# Reviewing a minibinder against a YodL-like protein

The surface covered by the binder is a mixed patch on a YodL-like protein from Bacillaceae. It takes in a helix face bearing aromatic, polar and charged side chains, along with neighbouring loops and strand ends. The binder is a helical miniprotein of 81 residues.

Target sequence: MLKSKRLSWSALRKKDYEIALFQTEHPRDRKGYRMVYRGIINAESHFDVVTKVFKMFNIKDLIPKNYQGRTVMSGDIIMIVDHYEKKRYYRLQSGGWTEVNRLHVC

Starting binder: SIELSFRELYRALARNSDDPDAAIFLVREALRSARRSREPNAPRQARVLQRFLDRLQRAQSRGTFRLDRETISNLIRRLEQ

Co-folded model of the target and the binder:
């Protein structure tokens, strides 16, 4: 059986995600999150979104010009607006991203 | 999908050297990138990154995590070979 095209499956599944990045005033605080960035990330999944945001805020040339927060680090939370306006929250912990309750950022 | 040059990887690891979760995530993503790469050296680079990831994860679980500039420089040197 021939594969007729070398289309990137990931490119076909990409969509725009609205995101917000939350940080505490001091690294490793457990409360007092505030929004430090909002934007749109074109990605194929929530994991792809959080990976891209992490890299964007850890590579000097990719950091938005008017960004006032620190680089993305342990404890930071990314909110992703899913289909139909559902919001999901992911915190960097345990060597990766773990879904957390929205009350962490209220 | 975002690829880090070795210079960028050095800088990102150094910046996150006292944050085990961020550092381990960076190495995982570098490993994932190497495994997707078609470059001739990518399989060797993936083996180097996998061994380094394993060391970091063991150190974190033991509470002995340490990531100094010499360690990062040695990693980058081995990736560039």
């Amino acid at each position: 059986m021939l594969k007729s095209k070398r289309l990137s499956w990931s490119a076909l599944r990409k969509k725009d995600y609205e995101i917000a990045l939350f940080q505490t005033e001091h690294p490793r605080d457990r409360k007092g999150y505030r929004m430090v960035y909002r934007g749109i990330i074109n990605a194929e999944s929530h994991f792809d979104v959080v990976t891209k945001v992490f890299k964007m805020f850890n590579i000097k040339d990719l950091i938005p010009k008017n960004y006032q927060g620190r680089t993305v680090m342990s404890g930071d939370i990314i909110m992703i607006v899913d289909h139909y306006e559902k919001k999901r929250y992911y915190r960097l912990q345990s060597g990766g991203w773990t879904e957390v309750n929205r009350l962490h950022v209220c | 999908s975002i690829e880090l040059s070795f210079r960028e990887l050095y800088r990102a690891l150094a910046r996150n050297s006292d944050d085990p979760d961020a550092a381990i995530f960076l190495v995982r993503e570098a490993l994932r990138s190497a495994r997707r790469s078609r470059e001739p050296n990518a399989p060797r680079q993936a083996r180097v990154l996998q061994r380094f990831l394993d060391r970091l994860q063991r150190a974190q679980s033991r509470g002995t995590f340490r990531l100094d500039r010499e360690t990062i420089s040695n990693l980058i040197r081995r990736l560039e070979q």

All structures and outcomes here come from computation, and none is measured. The starting design has no reliably predicted position on the target. Each variant is built from the running best and compared with it.

## 1. Position 2

The first substitution is isoleucine 2 to aspartate, in the binder's opening loop, which has no dependable contacts to begin with. The modelled interface improves, and the variant becomes the running best. Asp2 forms a backbone hydrogen bond to target Lys55 but also lies near the like charge of target Asp48, so its contacts do not readily explain the gain.

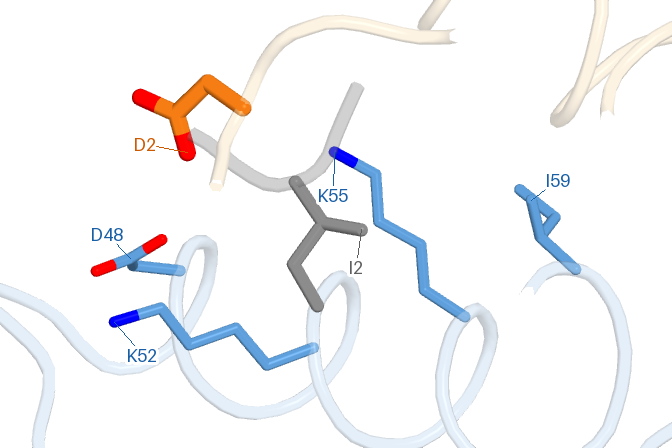
Isoleucine 2 to aspartate beside target Asp48, Lys52, Lys55 and Ile59, with the old side chain grey, the new one orange and target residues blue. Each close-up shows one of several predicted models, with close polar atoms joined by dashes; some don't hold up in repeat predictions, and the text doesn't count them.

## 2. Position 19

This variant changes aspartate 19 to alanine. The binder's loop aspartate rests against target Ser74 and hydrogen-bonds to its backbone. Predicted affinity decreases sharply, so Asp19 stays. No convincing bound arrangement remains, probably because a methyl group cannot accept the hydrogen bond that locates this loop.

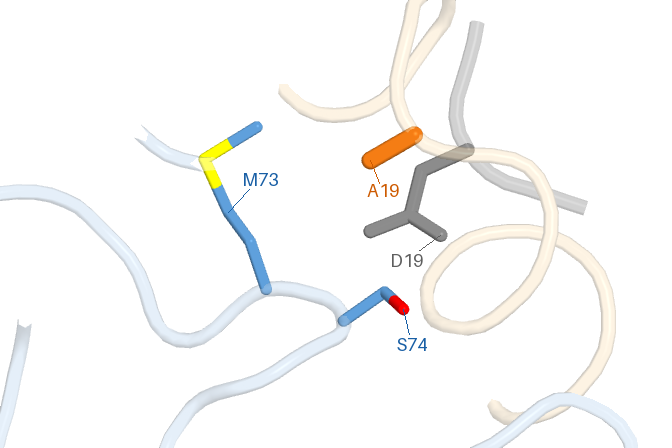
Aspartate 19 to alanine, with target Met73 and Ser74.

## 3. Position 32

In the binder's second helix, arginine 32 to lysine replaces a residue that only grazes target Phe47. The variant ranks lower and is dropped. Its placement becomes uncertain although the charge is retained, which so faint a contact does little to explain.

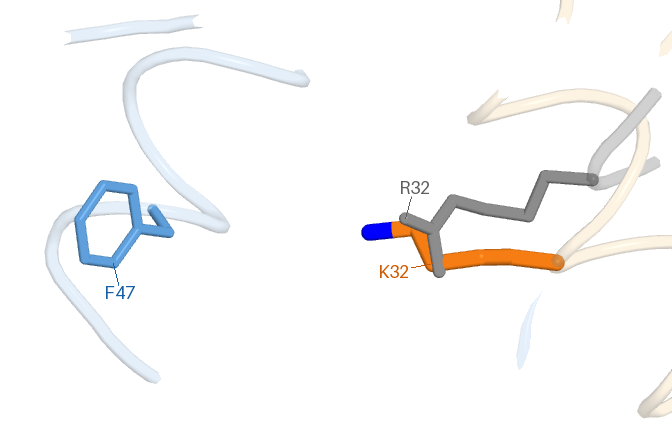
Arginine 32 to lysine, with target Phe47.

## 4. Positions 12 and 16

The binder's first helix receives alanine 12 to isoleucine and asparagine 16 to tyrosine. Ala12 lies against target Ile59, while Asn16 hydrogen-bonds to target Asn58. The pair is predicted to boost binding, and both are carried forward.

Ile12 now packs against target Asn58. Tyr16 contacts the target's Phe54, Asn58, Val72 and Met73, with hydrogen bonds to Asn58, Thr71 and the Val72 backbone. Binder Arg11 and Arg15 also gain hydrogen bonds to Asn58. A ring with a hydroxyl tip seems suited to this partly polar site, though the variant cannot apportion credit.

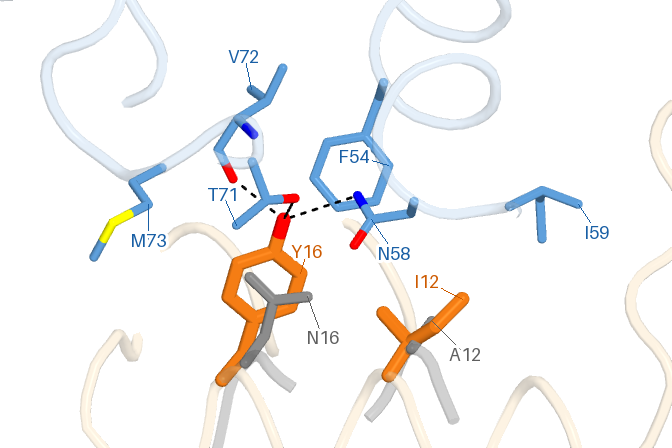
Asparagine 16 to tyrosine and alanine 12 to isoleucine, with target Phe54, Asn58, Ile59, Thr71, Val72 and Met73.

## 5. Position 4

Leucine 4 to alanine shortens a binder loop residue that brushes target Ile59. The modelled interface deteriorates badly, and Leu4 is retained. The variant has no dependable docking position. The light contact hardly accounts for this, and the leucine may also support the binder's own fold.

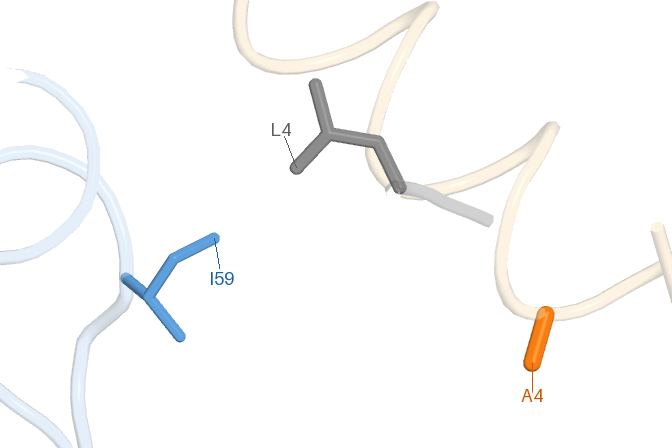
Leucine 4 to alanine, laid onto the earlier design's pose, with target Ile59.

## 6. Positions 2 and 26

Here aspartate 2 to glutamine accompanies leucine 26 to isoleucine. Binder Asp2 sits near target Asp48, and Leu26, in the second helix, lies against target Phe54. This variant ranks far lower, and neither substitution is kept. Despite removing a possible charge repulsion, it finds no reliable placement, and either change could be responsible.

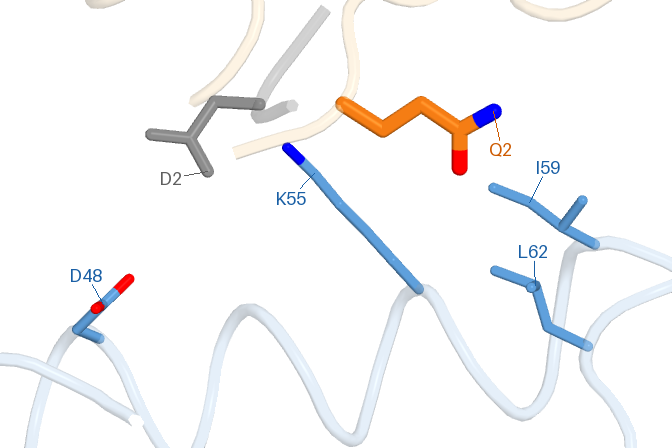
Aspartate 2 to glutamine, with target Asp48, Lys55, Ile59 and Leu62.

## 7. Position 8

Glutamate 8 to glutamine neutralises a residue of the binder's first helix that skims target Ile59. Predicted affinity increases, making this the running best. Gln8 touches Ile59 just as lightly, and binder Arg11 loses its hydrogen bond to the target's Asn58 backbone. A neutral amide may be easier to accommodate beside a hydrophobic side chain, but no new contact explains the gain.

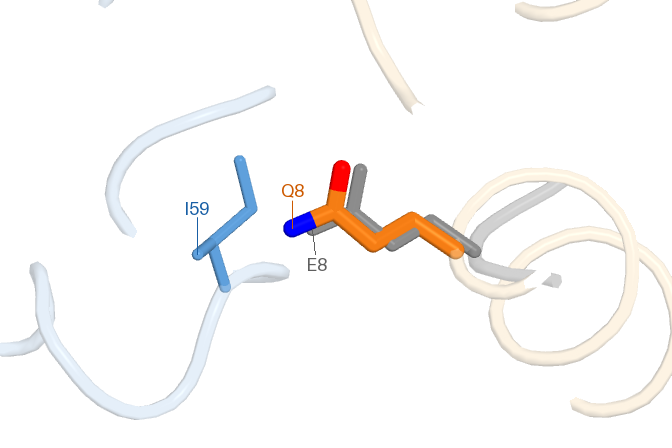
Glutamate 8 to glutamine, with target Ile59.

## 8. Positions 12 and 21

The substitutions are isoleucine 12 to alanine and aspartate 21 to leucine. Binder Ile12 contacts target Asn58. Asp21, in the second helix, nestles against the target's Gln93, Ser94 and Gly95, hydrogen-bonding to the Ser94 and Gly95 backbone. The pair is predicted to diminish binding greatly and is discarded. No trustworthy complex emerges. Leucine may be too bulky and greasy for this turn, though lost packing at position 12 could contribute.

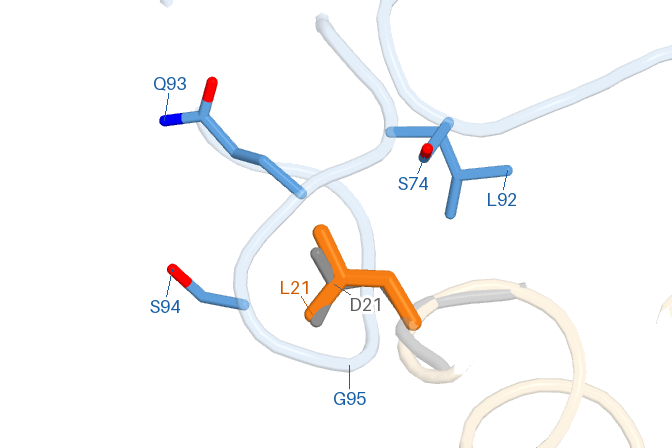
Aspartate 21 to leucine, laid onto the earlier design's pose, with target Ser74, Leu92, Gln93, Ser94 and Gly95.

## 9. Position 26

Leucine 26 to isoleucine is now made alone, at the binder's contact with target Phe54. The variant ranks far lower, so Leu26 remains. Ile26 still meets Phe54 and binder Ala22 joins it, leaving the drop unexplained by contacts. This substitution could by itself account for the loss in variant 6.

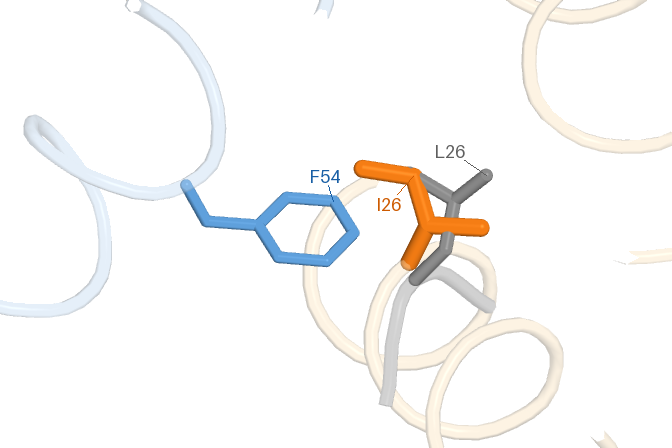
Leucine 26 to isoleucine, with target Phe54.

## 10. Position 33

Serine 33 to glutamate alters a site in the binder's second helix with no lasting target contact. Predicted affinity is essentially unchanged, and the running best stands. Binder Glu33 and Glu29 both gain salt bridges to target Lys55, while Glu29 leaves target Phe47 and binder Leu4 leaves target Ile59. The gains and losses may cancel.

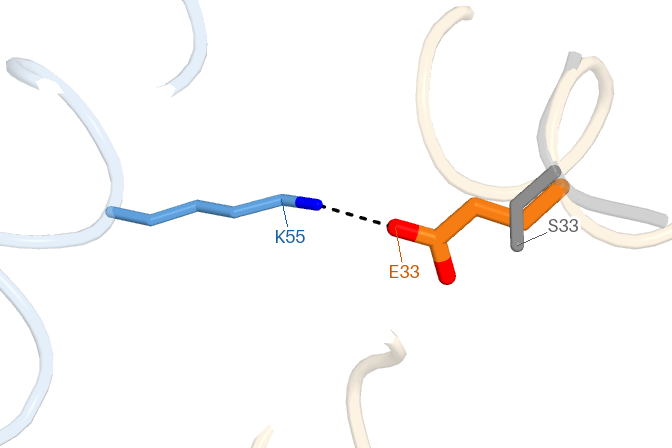
Serine 33 to glutamate, with target Lys55.

## 11. Positions 21 and 24

This variant combines aspartate 21 to threonine with isoleucine 24 to leucine. Binder Asp21 hydrogen-bonds to the target's Ser94–Gly95 backbone, and Ile24 rests on Gly95. The modelled interface deteriorates, and both are set aside.

Thr21 contacts target Ser74, Leu92 and Gln93 without those hydrogen bonds, and Leu24 makes no consistent contact. Binder Phe25 loses target Gly96, and binder Arg28 loses its bond to the Gly95 backbone. A looser hold on the turn is a plausible cause, attributable to neither substitution alone.

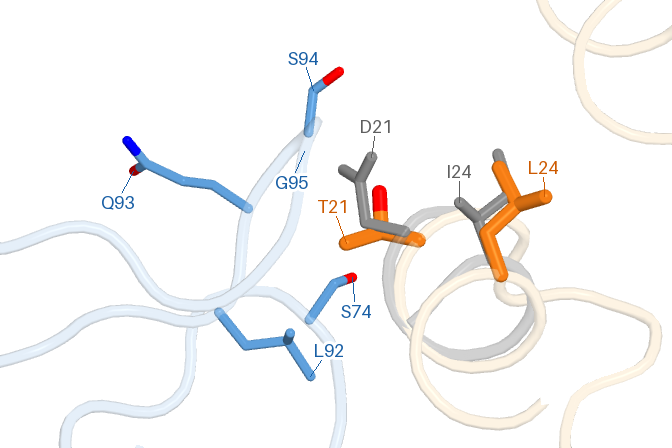
Aspartate 21 to threonine and isoleucine 24 to leucine, with target Ser74, Leu92, Gln93, Ser94 and Gly95.

## 12. Position 21

Aspartate 21 to glycine removes the binder side chain facing target Gln93, Ser94 and Gly95. The variant ranks about level, and Asp21 stays. Gly21 only skims target Ser74, Ser94 and Gly95, but binder Ala22 gains a backbone hydrogen bond to Ser74, and binder Phe25 shifts from Gly96 to Gly95. The aspartate's hydrogen bonds thus appear dispensable when a tiny residue permits a close approach.

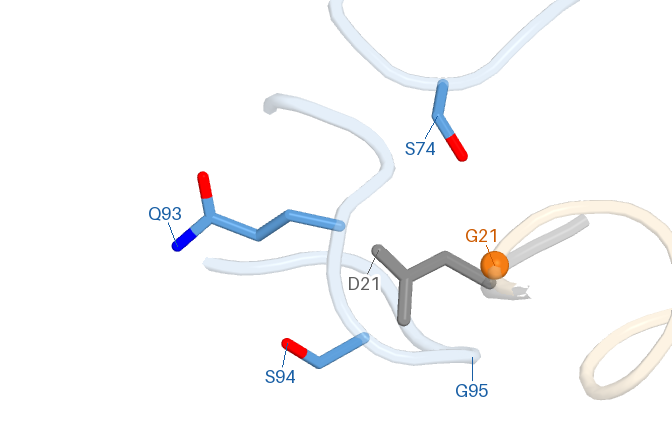
Aspartate 21 to glycine, with target Ser74, Gln93, Ser94 and Gly95.

## 13. Position 16

Tyrosine 16 to asparagine restores the binder's original residue where the ring meets target Phe54, Asn58, Thr71, Val72 and Met73. Predicted affinity decreases, so the tyrosine is kept. Asn16 retains only the hydrogen bond to Asn58, and binder Arg15 loses its own bond to that residue. With Ile12 still present, this supports a contribution from the tyrosine itself, probably through its reach and packing.

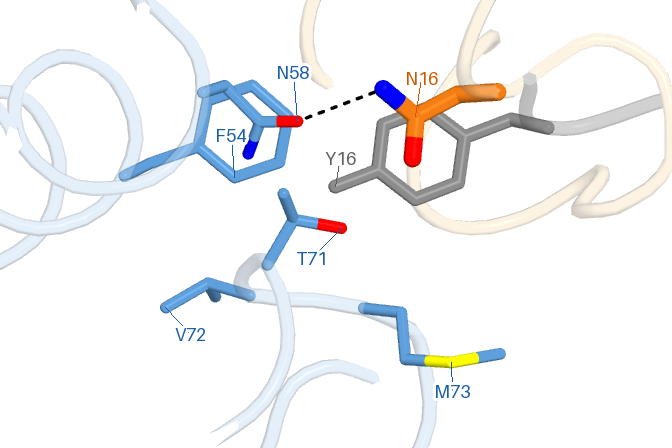
Tyrosine 16 to asparagine, with target Phe54, Asn58, Thr71, Val72 and Met73.

## 14. Position 25

Phenylalanine 25 to leucine changes a residue of the binder's second helix seated among target Phe47, Thr51, Phe54, Leu92, Gly96 and Trp97. The substitution is predicted to diminish binding severely and is not adopted. The binder no longer docks reliably. Leucine is hydrophobic too, but probably lacks the size and flat face to fill this aromatic pocket.

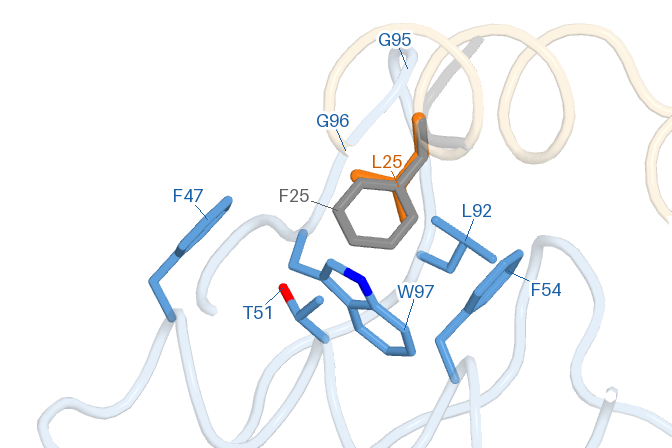
Phenylalanine 25 to leucine, laid onto the earlier design's pose, with target Phe47, Thr51, Phe54, Leu92, Gly95, Gly96 and Trp97.

## 15. Positions 11 and 29

Arginine 11 to glutamate comes with glutamate 29 to valine. Binder Arg11, in the first helix, has no persistent target contact, while Glu29, in the second, lies against target Phe47 and Thr51. The modelled interface improves, and the variant becomes the running best.

Glu11 remains uninvolved, and Val29 packs against Thr51. Binder Arg32 and Arg36 gain salt bridges to target Glu44, and binder Arg15 exchanges contact with target Thr71 for a hydrogen bond to the Asn58 backbone. Removing a carboxylate beside the pocket may help, but the substitutions are not tested separately.

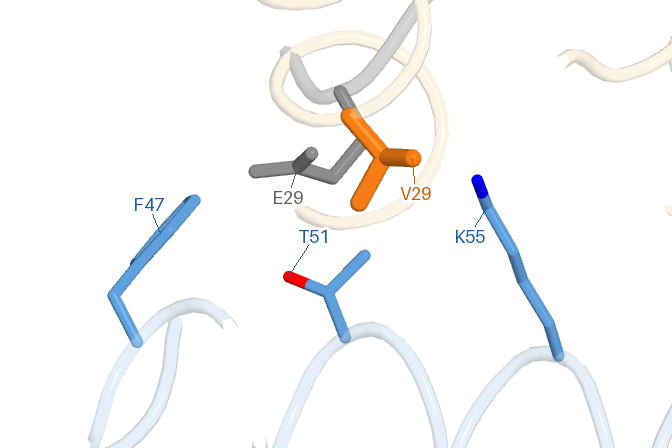
Glutamate 29 to valine, with target Phe47, Thr51 and Lys55.

## 16. Positions 17 and 33

Serine 17 to arginine, in a binder loop, is paired with serine 33 to glutamate. Neither serine has a regular partner on the target. The variant ranks higher, and both are carried forward. Glu33 forms a salt bridge with target Lys55, while Arg17 makes no stable contact. Glu33 alone was neutral earlier, so the gain may reflect an indirect effect of Arg17, or a more useful bridge now that Glu29 no longer shares the lysine.

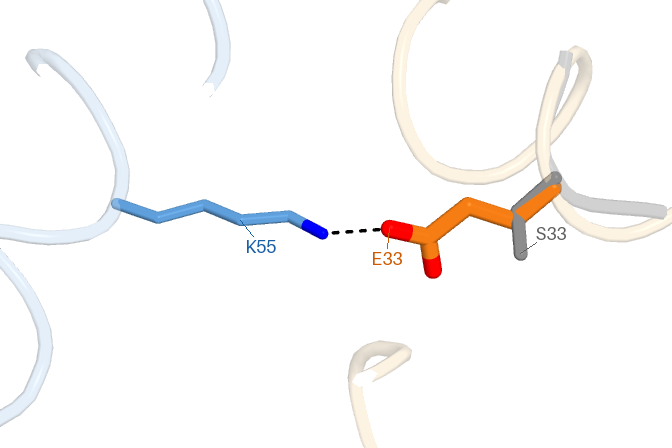
Serine 33 to glutamate, with target Lys55.

## 17. Position 26

Leucine 26 to isoleucine returns in the updated binder, where Leu26 still contacts target Phe54. The modelled interface holds about steady, and the running best is unchanged. Binder Ile26 and Ala22 both meet Phe54, binder Phe25 trades target Leu92 for Val50, and binder Arg32 loses its bridge to target Glu44. The contrast with variant 9 suggests that tolerance here depends on the rest of the design.

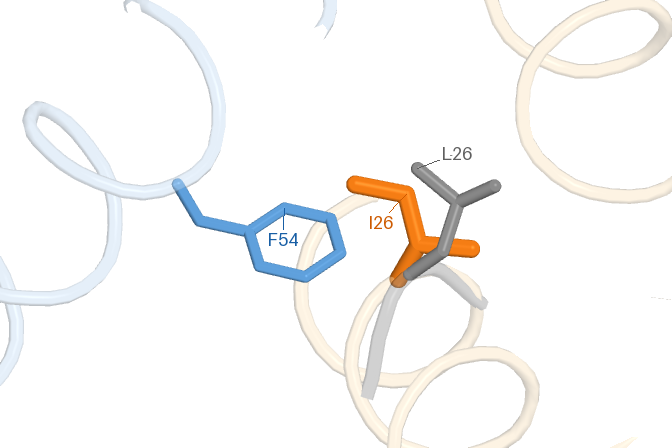
Leucine 26 to isoleucine, with target Phe54.

## 18. Positions 25 and 26

Phenylalanine 25 to tyrosine and leucine 26 to serine alter the binder's ring in the aromatic pocket and its neighbour against target Phe54. Predicted affinity decreases, and neither is retained.

Tyr25 gains a hydrogen bond to target Trp97 but loses Phe47 and Thr51, while Ser26 still touches Phe54. Both binder salt bridges to target Glu44 disappear. The hydroxyl may displace the ring, or serine may offer too little hydrophobic surface.

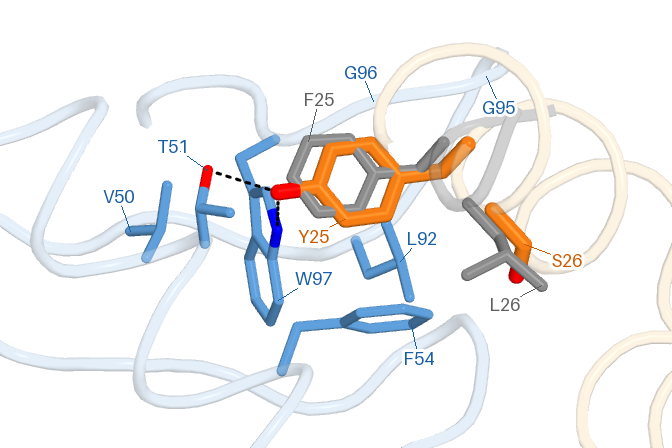
Phenylalanine 25 to tyrosine and leucine 26 to serine, with target Val50, Thr51, Phe54, Leu92, Gly95, Gly96 and Trp97.

## 19. Positions 26 and 61

Leucine 26 to isoleucine, facing target Phe54, is combined with serine 61 to alanine, a site in the binder's third helix with no sustained target contact. The variant ranks about the same and is not carried forward. Binder Ile12, Ala22 and Ile26 all contact Phe54, and binder Phe25 again swaps target Leu92 for Val50. Ala61 stays out of the interface, and the packing seems rearranged without net benefit.

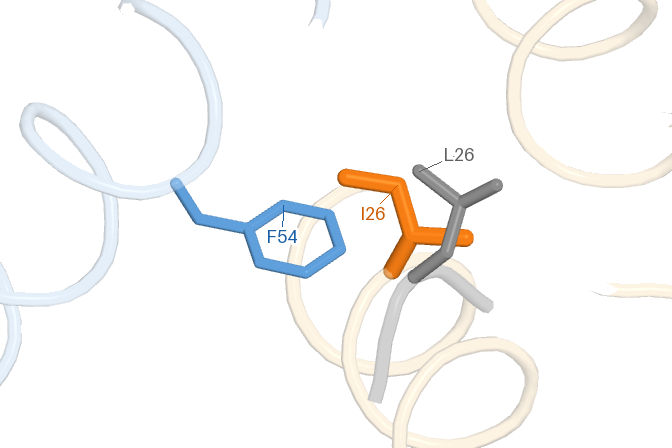
Leucine 26 to isoleucine, with target Phe54.

## The resulting design

Variant 16 is the best overall, ranking far higher than the start with a confidently predicted interface. It carries Asp2, Gln8, Glu11, Ile12, Tyr16, Arg17, Val29 and Glu33.

Final binder: SDELSFRQLYEILARYRDDPDAAIFLVRVALREARRSREPNAPRQARVLQRFLDRLQRAQSRGTFRLDRETISNLIRRLEQ

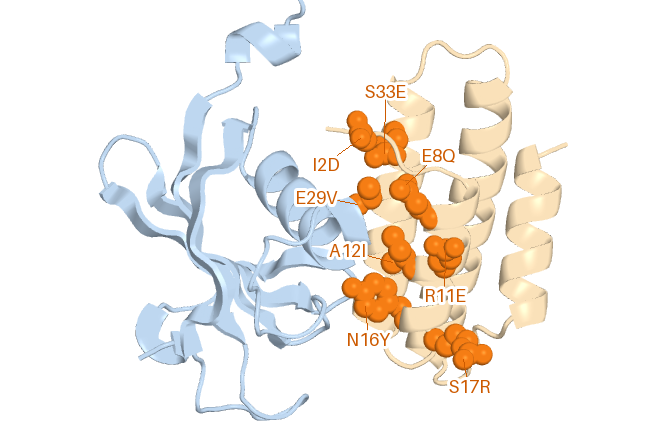
The whole final complex, with the target pale blue, the binder pale orange and side chains that differ from the start as orange spheres.

## What this target wants

The predictions favour phenylalanine at binder position 25, filling the pocket around target Phe47, Phe54 and Trp97, with a hydrophobic neighbour at 26. Leucine is the safer neighbour, since isoleucine is tolerated only in later designs. They also favour tyrosine at 16, combining packing with hydrogen bonds to target Asn58 and Val72, and aspartate at 19 against target Ser74. Binder position 21 accepts aspartate or glycine beside the target's Ser94–Gly95 turn.

Around this core, the preferred binder places Val29 on target Thr51, a neutral Gln8 beside target Ile59, and Ile12 and Arg15 against target Asn58. Its Arg32 and Arg36 pair with target Glu44, and its Glu33 with target Lys55, although an added salt bridge need not raise predicted affinity.

The predictions argue against shrinking binder Phe25, Tyr16, Asp19 or Leu4, and against lysine at 32. With less certainty, because these were tested only in pairs, they discourage leucine or threonine at 21 and added hydroxyl groups at 25 and 26.